User: The target is a bacterial co-chaperone DjlA N-terminal domain-containing protein, and the binder is an antibody Fv.

Target: MDPKQTLLTKLARIFSDAKVDDGERAELRAFLASGELSNTELRAVFEQFVTTTWKATIADNHVSELEKQRLREIVRVLGLDASVLPKEWIPAMRDE

Starting design: VH: QVQLQQWGAGLLKPSETLSLTCAVYGGSFSGYYWSWIRQPPGKGLEWIGEIDSDGITNYNPSLKSRVTMSVDTSKNQFSLKVSSVTAADTAVYFCARRIIFDYAFDVWGKGTTVTVSS VL: QSVLTQPPSASGTPGQRVSISCSGSSSLIEGFSVWWYQQLPGTAPKLLIFDNNQRPSGVPDRFSGSKSGTSASLAISGLRSEDEADYYCAAFDISVLSTVFGTGTKVTVL

Backbone model:
Amino acid sequence: MDPKQTLLTKLARIFSDAKVDDGERAELRAFLASGELSNTELRAVFEQFVTTTWKATIADNHVSELEKQRLREIVRVLGLDASVLPKEWIPAMRDE
Amino acid sequence: QVQLQQWGAGLLKPSETLSLTCAVYGGSFSGYYWSWIRQPPGKGLEWIGEIDSDGITNYNPSLKSRVTMSVDTSKNQFSLKVSSVTAADTAVYFCARRIIFDYAFDVWGKGTTVTVSS
Amino acid sequence: QSVLTQPPSASGTPGQRVSISCSGSSSLIEGFSVWWYQQLPGTAPKLLIFDNNQRPSGVPDRFSGSKSGTSASLAISGLRSEDEADYYCAAFDISVLSTVFGTGTKVTVL
Repeated sequence: MDPKQTLLTKLARIFSDAKVDDGERAELRAFLASGELSNTELRAVFEQFVTTTWKATIADNHVSELEKQRLREIVRVLGLDASVLPKEWIPAMRDE
Repeated sequence: QVQLQQWGAGLLKPSETLSLTCAVYGGSFSGYYWSWIRQPPGKGLEWIGEIDSDGITNYNPSLKSRVTMSVDTSKNQFSLKVSSVTAADTAVYFCARRIIFDYAFDVWGKGTTVTVSS
Repeated sequence: QSVLTQPPSASGTPGQRVSISCSGSSSLIEGFSVWWYQQLPGTAPKLLIFDNNQRPSGVPDRFSGSKSGTSASLAISGLRSEDEADYYCAAFDISVLSTVFGTGTKVTVL
């Protein structure tokens, strides 16, 4: 099985709602520690995941409060910064 | 096994530009974020910013107007410049590696003392 | 702007348990991970605890982290003279995409 596709599938499931529980964080941590993907490959998968997530989030031209919470949770859990995010993500995820 | 070695000028006059370099040994340069963190004498830690191997930066907003970071991937090095320094920029400056998954700084340089004279 | 507040000092005798608190806004701590760093005198900080309660390889199990609500805590059980250091918590401020370090706690072994 392709480890990049495995990770994309895990990310889609884990971030399907706005909160990631401790078991899901541990699952991600174990996969990342397995060494199946290099750090460069991991970053590429995260970029693909956030691009896909962003497109789905803005498909109806509206970002709900629950979607803002999910966008924030993705950043927090994956340790992302501005370099991997679509530029409109940061203002969209803010409460104010 | 990964080690960070840092260097740069340690004594500056007000209005000069601080310039520091950090070299990465014993590990991959790509796939990580490379950070600068400073500590004024007798005070706590302040995150300055980070850069990846593609040269993409993220800076502390309070310093952003004066900070520039760069990478030289051929030498596995990254650099910090802080323009228009004042006495408030006097600190020990650390380079550090941030891991991809998390906001943890798991490898640190030994620090470079920068003093801005009056 | 965002502040993680720690007590400026803590002390204990060898073998005792010392706890260091780290408090901040809910946007820094409640829904987010906390990291801890140890800085021995004259040295660079060292990662001590990540993701609230995880220890890197080589960190003794007498160091433990916990988080509840808007507060996190580092505990040192079986205090030893080599634990005399400054300790910093850290969190990620998502509003400005920046790491915030706590104010620091000097631990003294009496």

How does this design sit on the target?

Expert: The structures and binding outcomes here are all computed, with no measured affinities behind them. Numbering is sequential along each chain; H: and L: mark the antibody's heavy and light chains, and target residues have no prefix.

In CDR-H3, H:Ile100 rests against Asn39 and Arg43, H:Phe101 against Arg29 and Leu32, and H:Tyr103 against the loop at Gly79. H:Asp52 forms a salt bridge with Arg43. On the light chain, L:Asp51 pairs with Arg25 and Arg29, while L:Phe32 lies against Arg76.

User: In each round, the parent is the best design so far. H:Tyr103 also hydrogen-bonds to the backbone of Val75 and Leu80. Tell me whether H:Y103F affects binding.

Expert: It seems to: predicted binding weakens, so the starting design stays. Losing the hydroxyl may matter in this parent, but the phenylalanine cannot be placed reliably, leaving the cause uncertain.

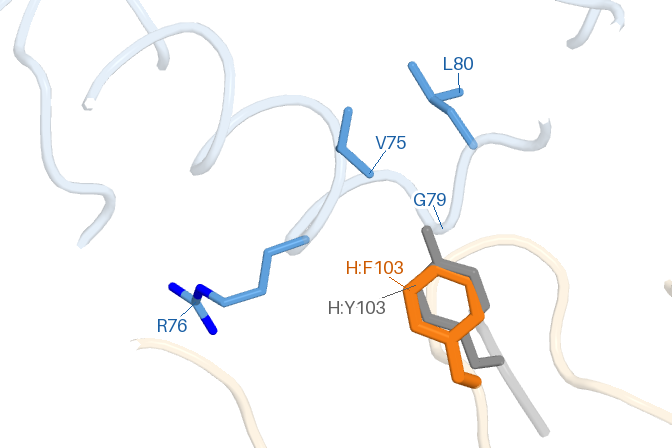
H:Y103F beside Val75, Arg76, Gly79 and Leu80, with the old side chain gray, the new one orange and target residues blue. Here and below, any dashes link polar atoms that lie close in one sampled model; the description keeps to bonds found in a majority of the models.

User: L:Ser33 hydrogen-bonds to Arg25. Following L:S33D, how does the binder compare with the parent?

Expert: It is predicted to bind far better and becomes the parent. L:Asp33 forms salt bridges with Arg25 and Arg76. A negative charge between these arginines probably outweighs the contacts lost elsewhere, with Leu32 and Arg94.

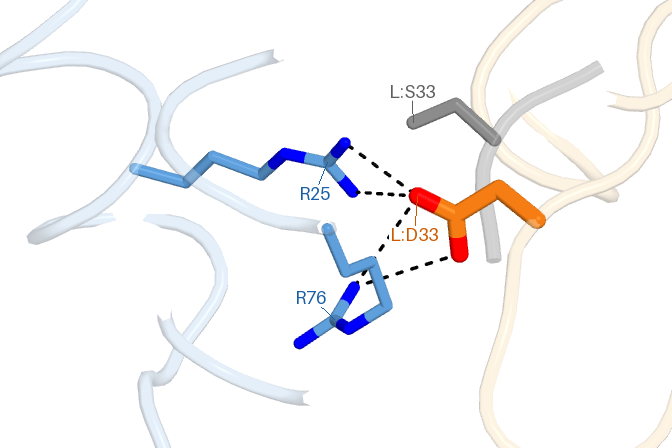
L:S33D with Arg25 and Arg76.

User: L:Phe32 now touches Arg72, Val75 and Arg76. If L:F32N went in, would the complex be more or less stable?

Expert: Less stable, by prediction. Asparagine only grazes Arg76, and is probably too small and polar to replace the ring.

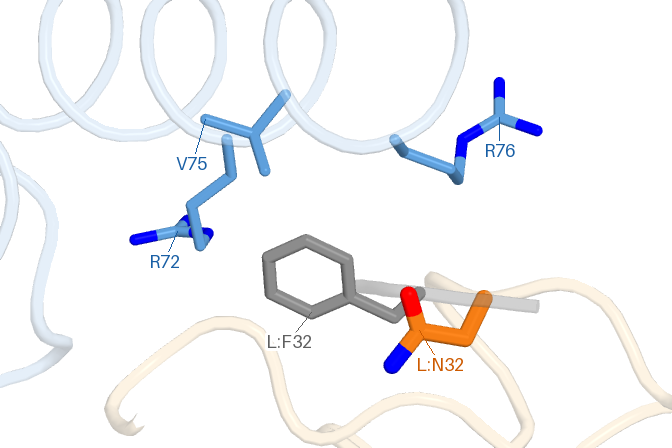
L:F32N with Arg72, Val75 and Arg76.

User: Is L:F32Y, at that same patch, a favorable change?

Expert: No, it is predicted to be unfavorable. Tyrosine keeps the Arg76 contact but loses Arg72 and Val75, suggesting that the added hydroxyl changes how the ring settles.

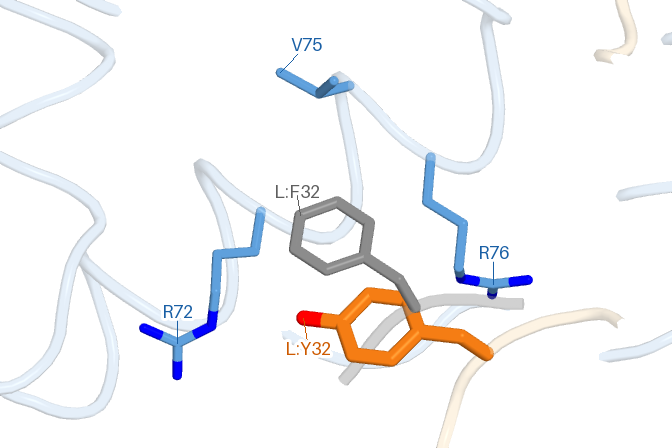
L:F32Y with Arg72, Val75 and Arg76.

User: H:Ile56 lies against Arg43 in the parent. If we make H:I56Y, do we lose affinity?

Expert: Yes, predicted affinity falls. Tyrosine meets Ser83 instead, and a bulky ring against that small polar residue may be a poor exchange.

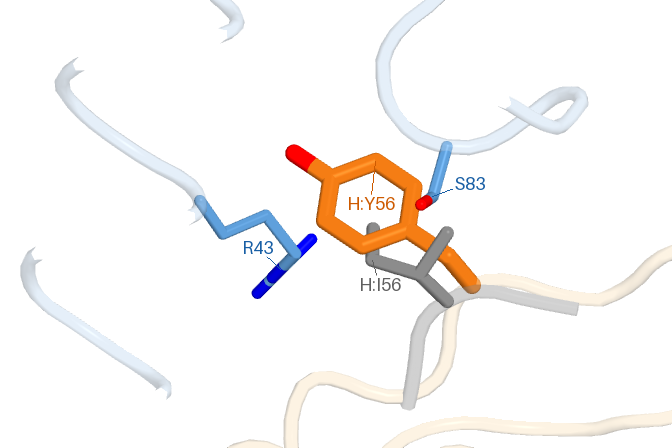
H:I56Y with Arg43 and Ser83, the old binder overlaid on the new pose.

User: L:Asp51 has salt bridges to Arg25 and Arg29. Tell me whether L:D51Y affects binding.

Expert: It seems to: modelled binding weakens greatly. Tyrosine still touches both arginines but cannot balance their charge, which is probably this position's main contribution.

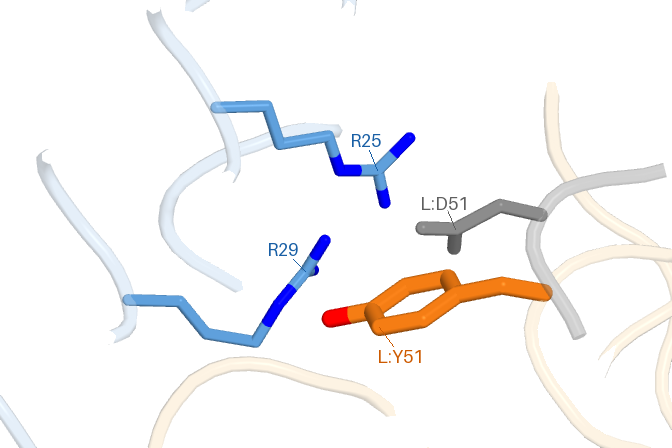
L:D51Y with Arg25 and Arg29.

User: H:Tyr103 retains its backbone bonds and rests on Gly79 and Leu80. Following H:Y103P, how does the binder compare?

Expert: It is predicted to bind far worse than the parent. The proline's placement is uncertain, so contacts cannot explain the result. It removes the aromatic ring and may also distort CDR-H3.

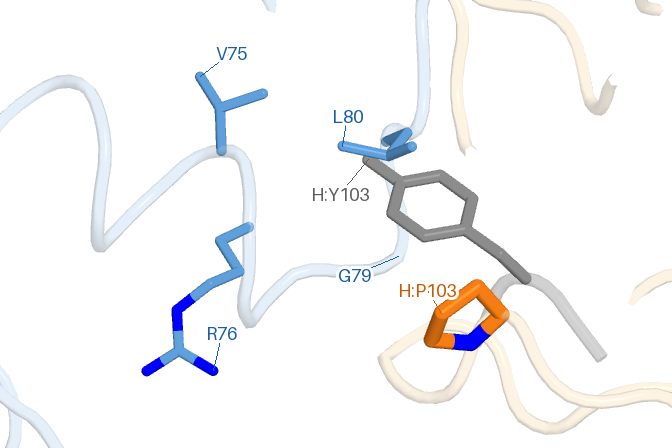
H:Y103P with Val75, Arg76, Gly79 and Leu80.

User: If L:F32D replaced the ring lying against Arg72, Val75 and Arg76, would the complex be more or less stable?

Expert: Much less stable, by prediction. Aspartate touches only Arg76, and neighboring L:Asp33 no longer nestles against that residue. Despite the nearby arginines, this position seems to need nonpolar surface more than another charge.

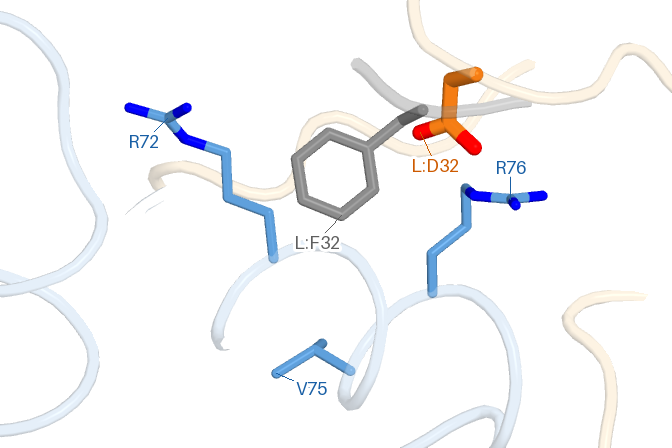
L:F32D with Arg72, Val75 and Arg76.

User: L:Ile94 contacts Met93. Is L:I94V favorable?

Expert: It is predicted to be neutral, so isoleucine stays. Valine also reaches Met93, suggesting that the extra carbon contributes little.

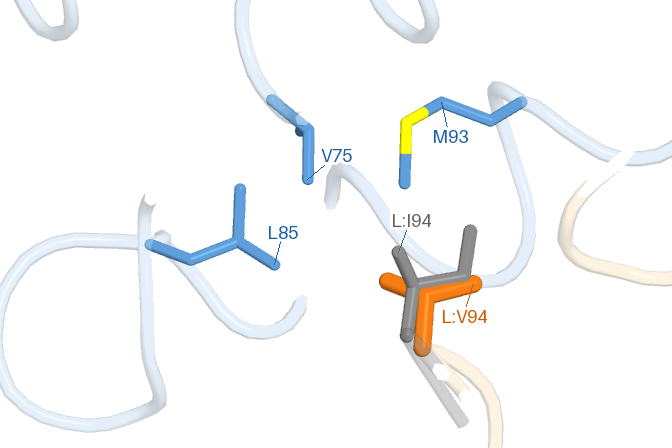
L:I94V with Val75, Leu85 and Met93.

User: H:Y103N replaces the tyrosine contacting Val75, Gly79 and Leu80. Do we lose affinity?

Expert: Yes, computed affinity falls sharply. Asparagine just brushes Gly79. It is probably too short to cover the loop or reach the backbone groups that tyrosine bonds to.

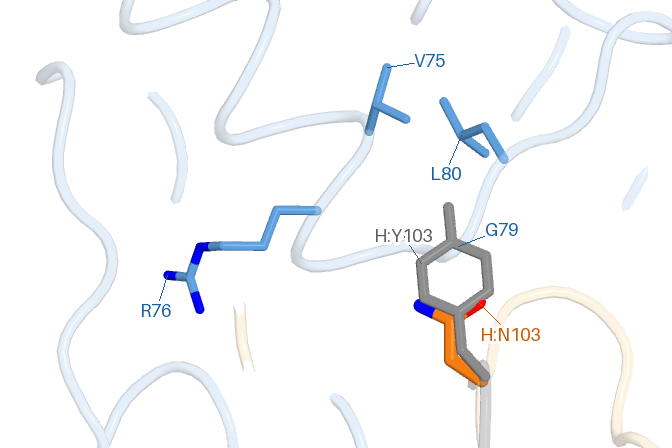
H:Y103N with Val75, Arg76, Gly79 and Leu80.

User: The parent still carries only L:S33D, with H:Ile56 against Arg43. Tell me whether H:I56R affects binding.

Expert: It seems to: predicted binding improves, and this becomes the parent. H:Arg56 forms a salt bridge with Glu47 and touches Ser83. Reaching Glu47 plausibly outweighs repulsion from nearby Arg43. Other shifts may contribute: H:Tyr33 and H:Asp52 settle against Arg43, while some contacts, including that of L:Phe32 with Val75, disappear.

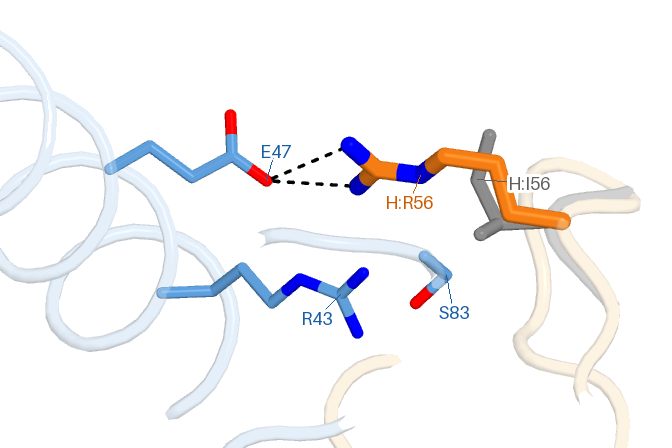
H:I56R with Arg43, Glu47 and Ser83, the old binder overlaid on the new pose.

User: H:Phe101 sits among Arg29, Leu32, Phe46 and Leu78, with a backbone hydrogen bond to Arg29. Following H:F101Y, how does the binder compare?

Expert: It is predicted to bind better than the parent, and the mutation carries forward. Tyrosine trades Leu78 for Leu42 and keeps the rest. The ring may fit this largely nonpolar patch better, but no new hydrogen bond appears, and the contacts do not clearly explain the gain.

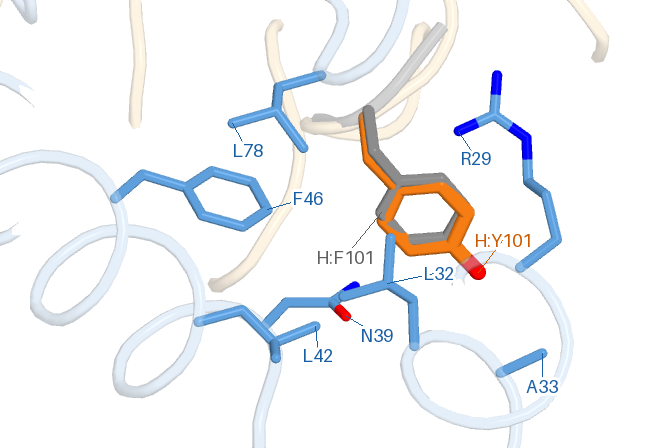
H:F101Y with surrounding residues including Arg29, Leu32, Leu42, Phe46 and Leu78.

User: L:Leu97 touches Ala82 and Ile90. With L:L97Q, would the complex be more or less stable?

Expert: About equally stable, by prediction, so leucine stays. Glutamine keeps those contacts, adds Asp81 and hydrogen-bonds to the backbone of Ala82. The cost of taking its amide out of water may cancel the benefit.

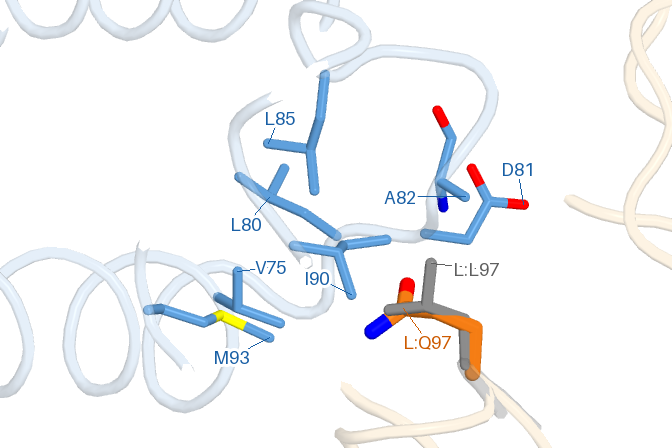
L:L97Q with surrounding residues including Asp81, Ala82 and Ile90.

User: H:Tyr103 still bonds to the backbone of Val75 and Leu80. Is H:Y103F favorable in this parent?

Expert: It is predicted to be neutral, and tyrosine stays. Phenylalanine gives up those bonds but lies against Arg76, Gly79 and Leu80. The same mutation weakens predicted binding in the starting design, so the mutations now carried may steady the interface enough for the ring alone to suffice.

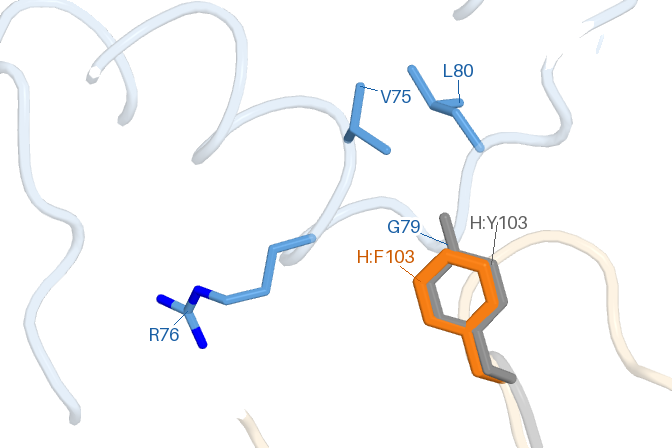
H:Y103F with Val75, Arg76, Gly79 and Leu80.

User: H:Ile100 fits against Asn39, Leu42, Arg43 and Phe46. If we make H:I100L, do we lose affinity?

Expert: No, predicted affinity is kept, and the parent is unchanged. Leucine touches the same residues, so size and nonpolar character probably matter more than branching.

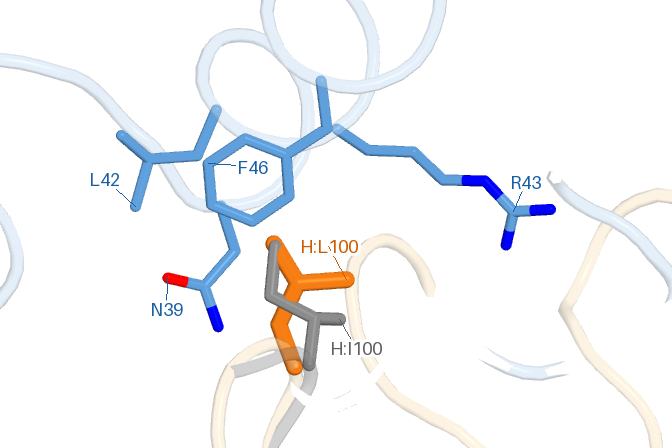
H:I100L with Asn39, Leu42, Arg43 and Phe46.

User: Which design ranks best overall?

Expert: The one carrying L:S33D/H:I56R/H:F101Y. It is predicted to bind far better than the starting design, and its interface is modelled with confidence.

Final design: VH: QVQLQQWGAGLLKPSETLSLTCAVYGGSFSGYYWSWIRQPPGKGLEWIGEIDSDGRTNYNPSLKSRVTMSVDTSKNQFSLKVSSVTAADTAVYFCARRIIYDYAFDVWGKGTTVTVSS VL: QSVLTQPPSASGTPGQRVSISCSGSSSLIEGFDVWWYQQLPGTAPKLLIFDNNQRPSGVPDRFSGSKSGTSASLAISGLRSEDEADYYCAAFDISVLSTVFGTGTKVTVL

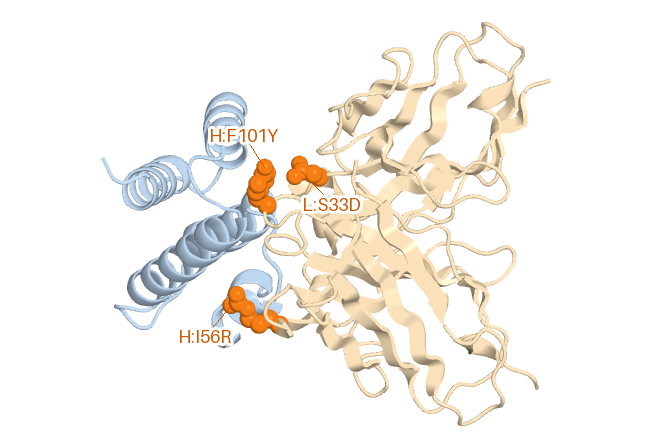
The whole complex, with the target pale blue, the binder pale orange and the side chains of L:S33D/H:I56R/H:F101Y as orange spheres.

User: What does this target want from a binder?

Expert: The predictions favor precisely placed charges. L:Asp33 and L:Asp51 meet the basic patch of Arg25, Arg29 and Arg76, while H:Arg56 reaches Glu47. H:Asp52 pairs with Arg43 too, though no mutation tests it.

They also favor particular rings: phenylalanine at L:32 against Arg76, tyrosine at H:101 among Leu32, Leu42 and Phe46, and an aromatic residue at H:103 over Gly79 and Leu80. Tyrosine is the safer choice there, since phenylalanine matches it only in the later parent. There is more freedom at H:100, which accepts leucine, L:94, which accepts valine, and L:97, which accepts glutamine.

The predictions argue against proline or asparagine at H:103, tyrosine at L:51 or H:56, and asparagine, tyrosine or aspartate at L:32. Nearby arginines alone do not justify an acidic residue: aspartate greatly helps predicted binding at L:33, where it forms salt bridges, and greatly harms it next door, where it replaces a ring.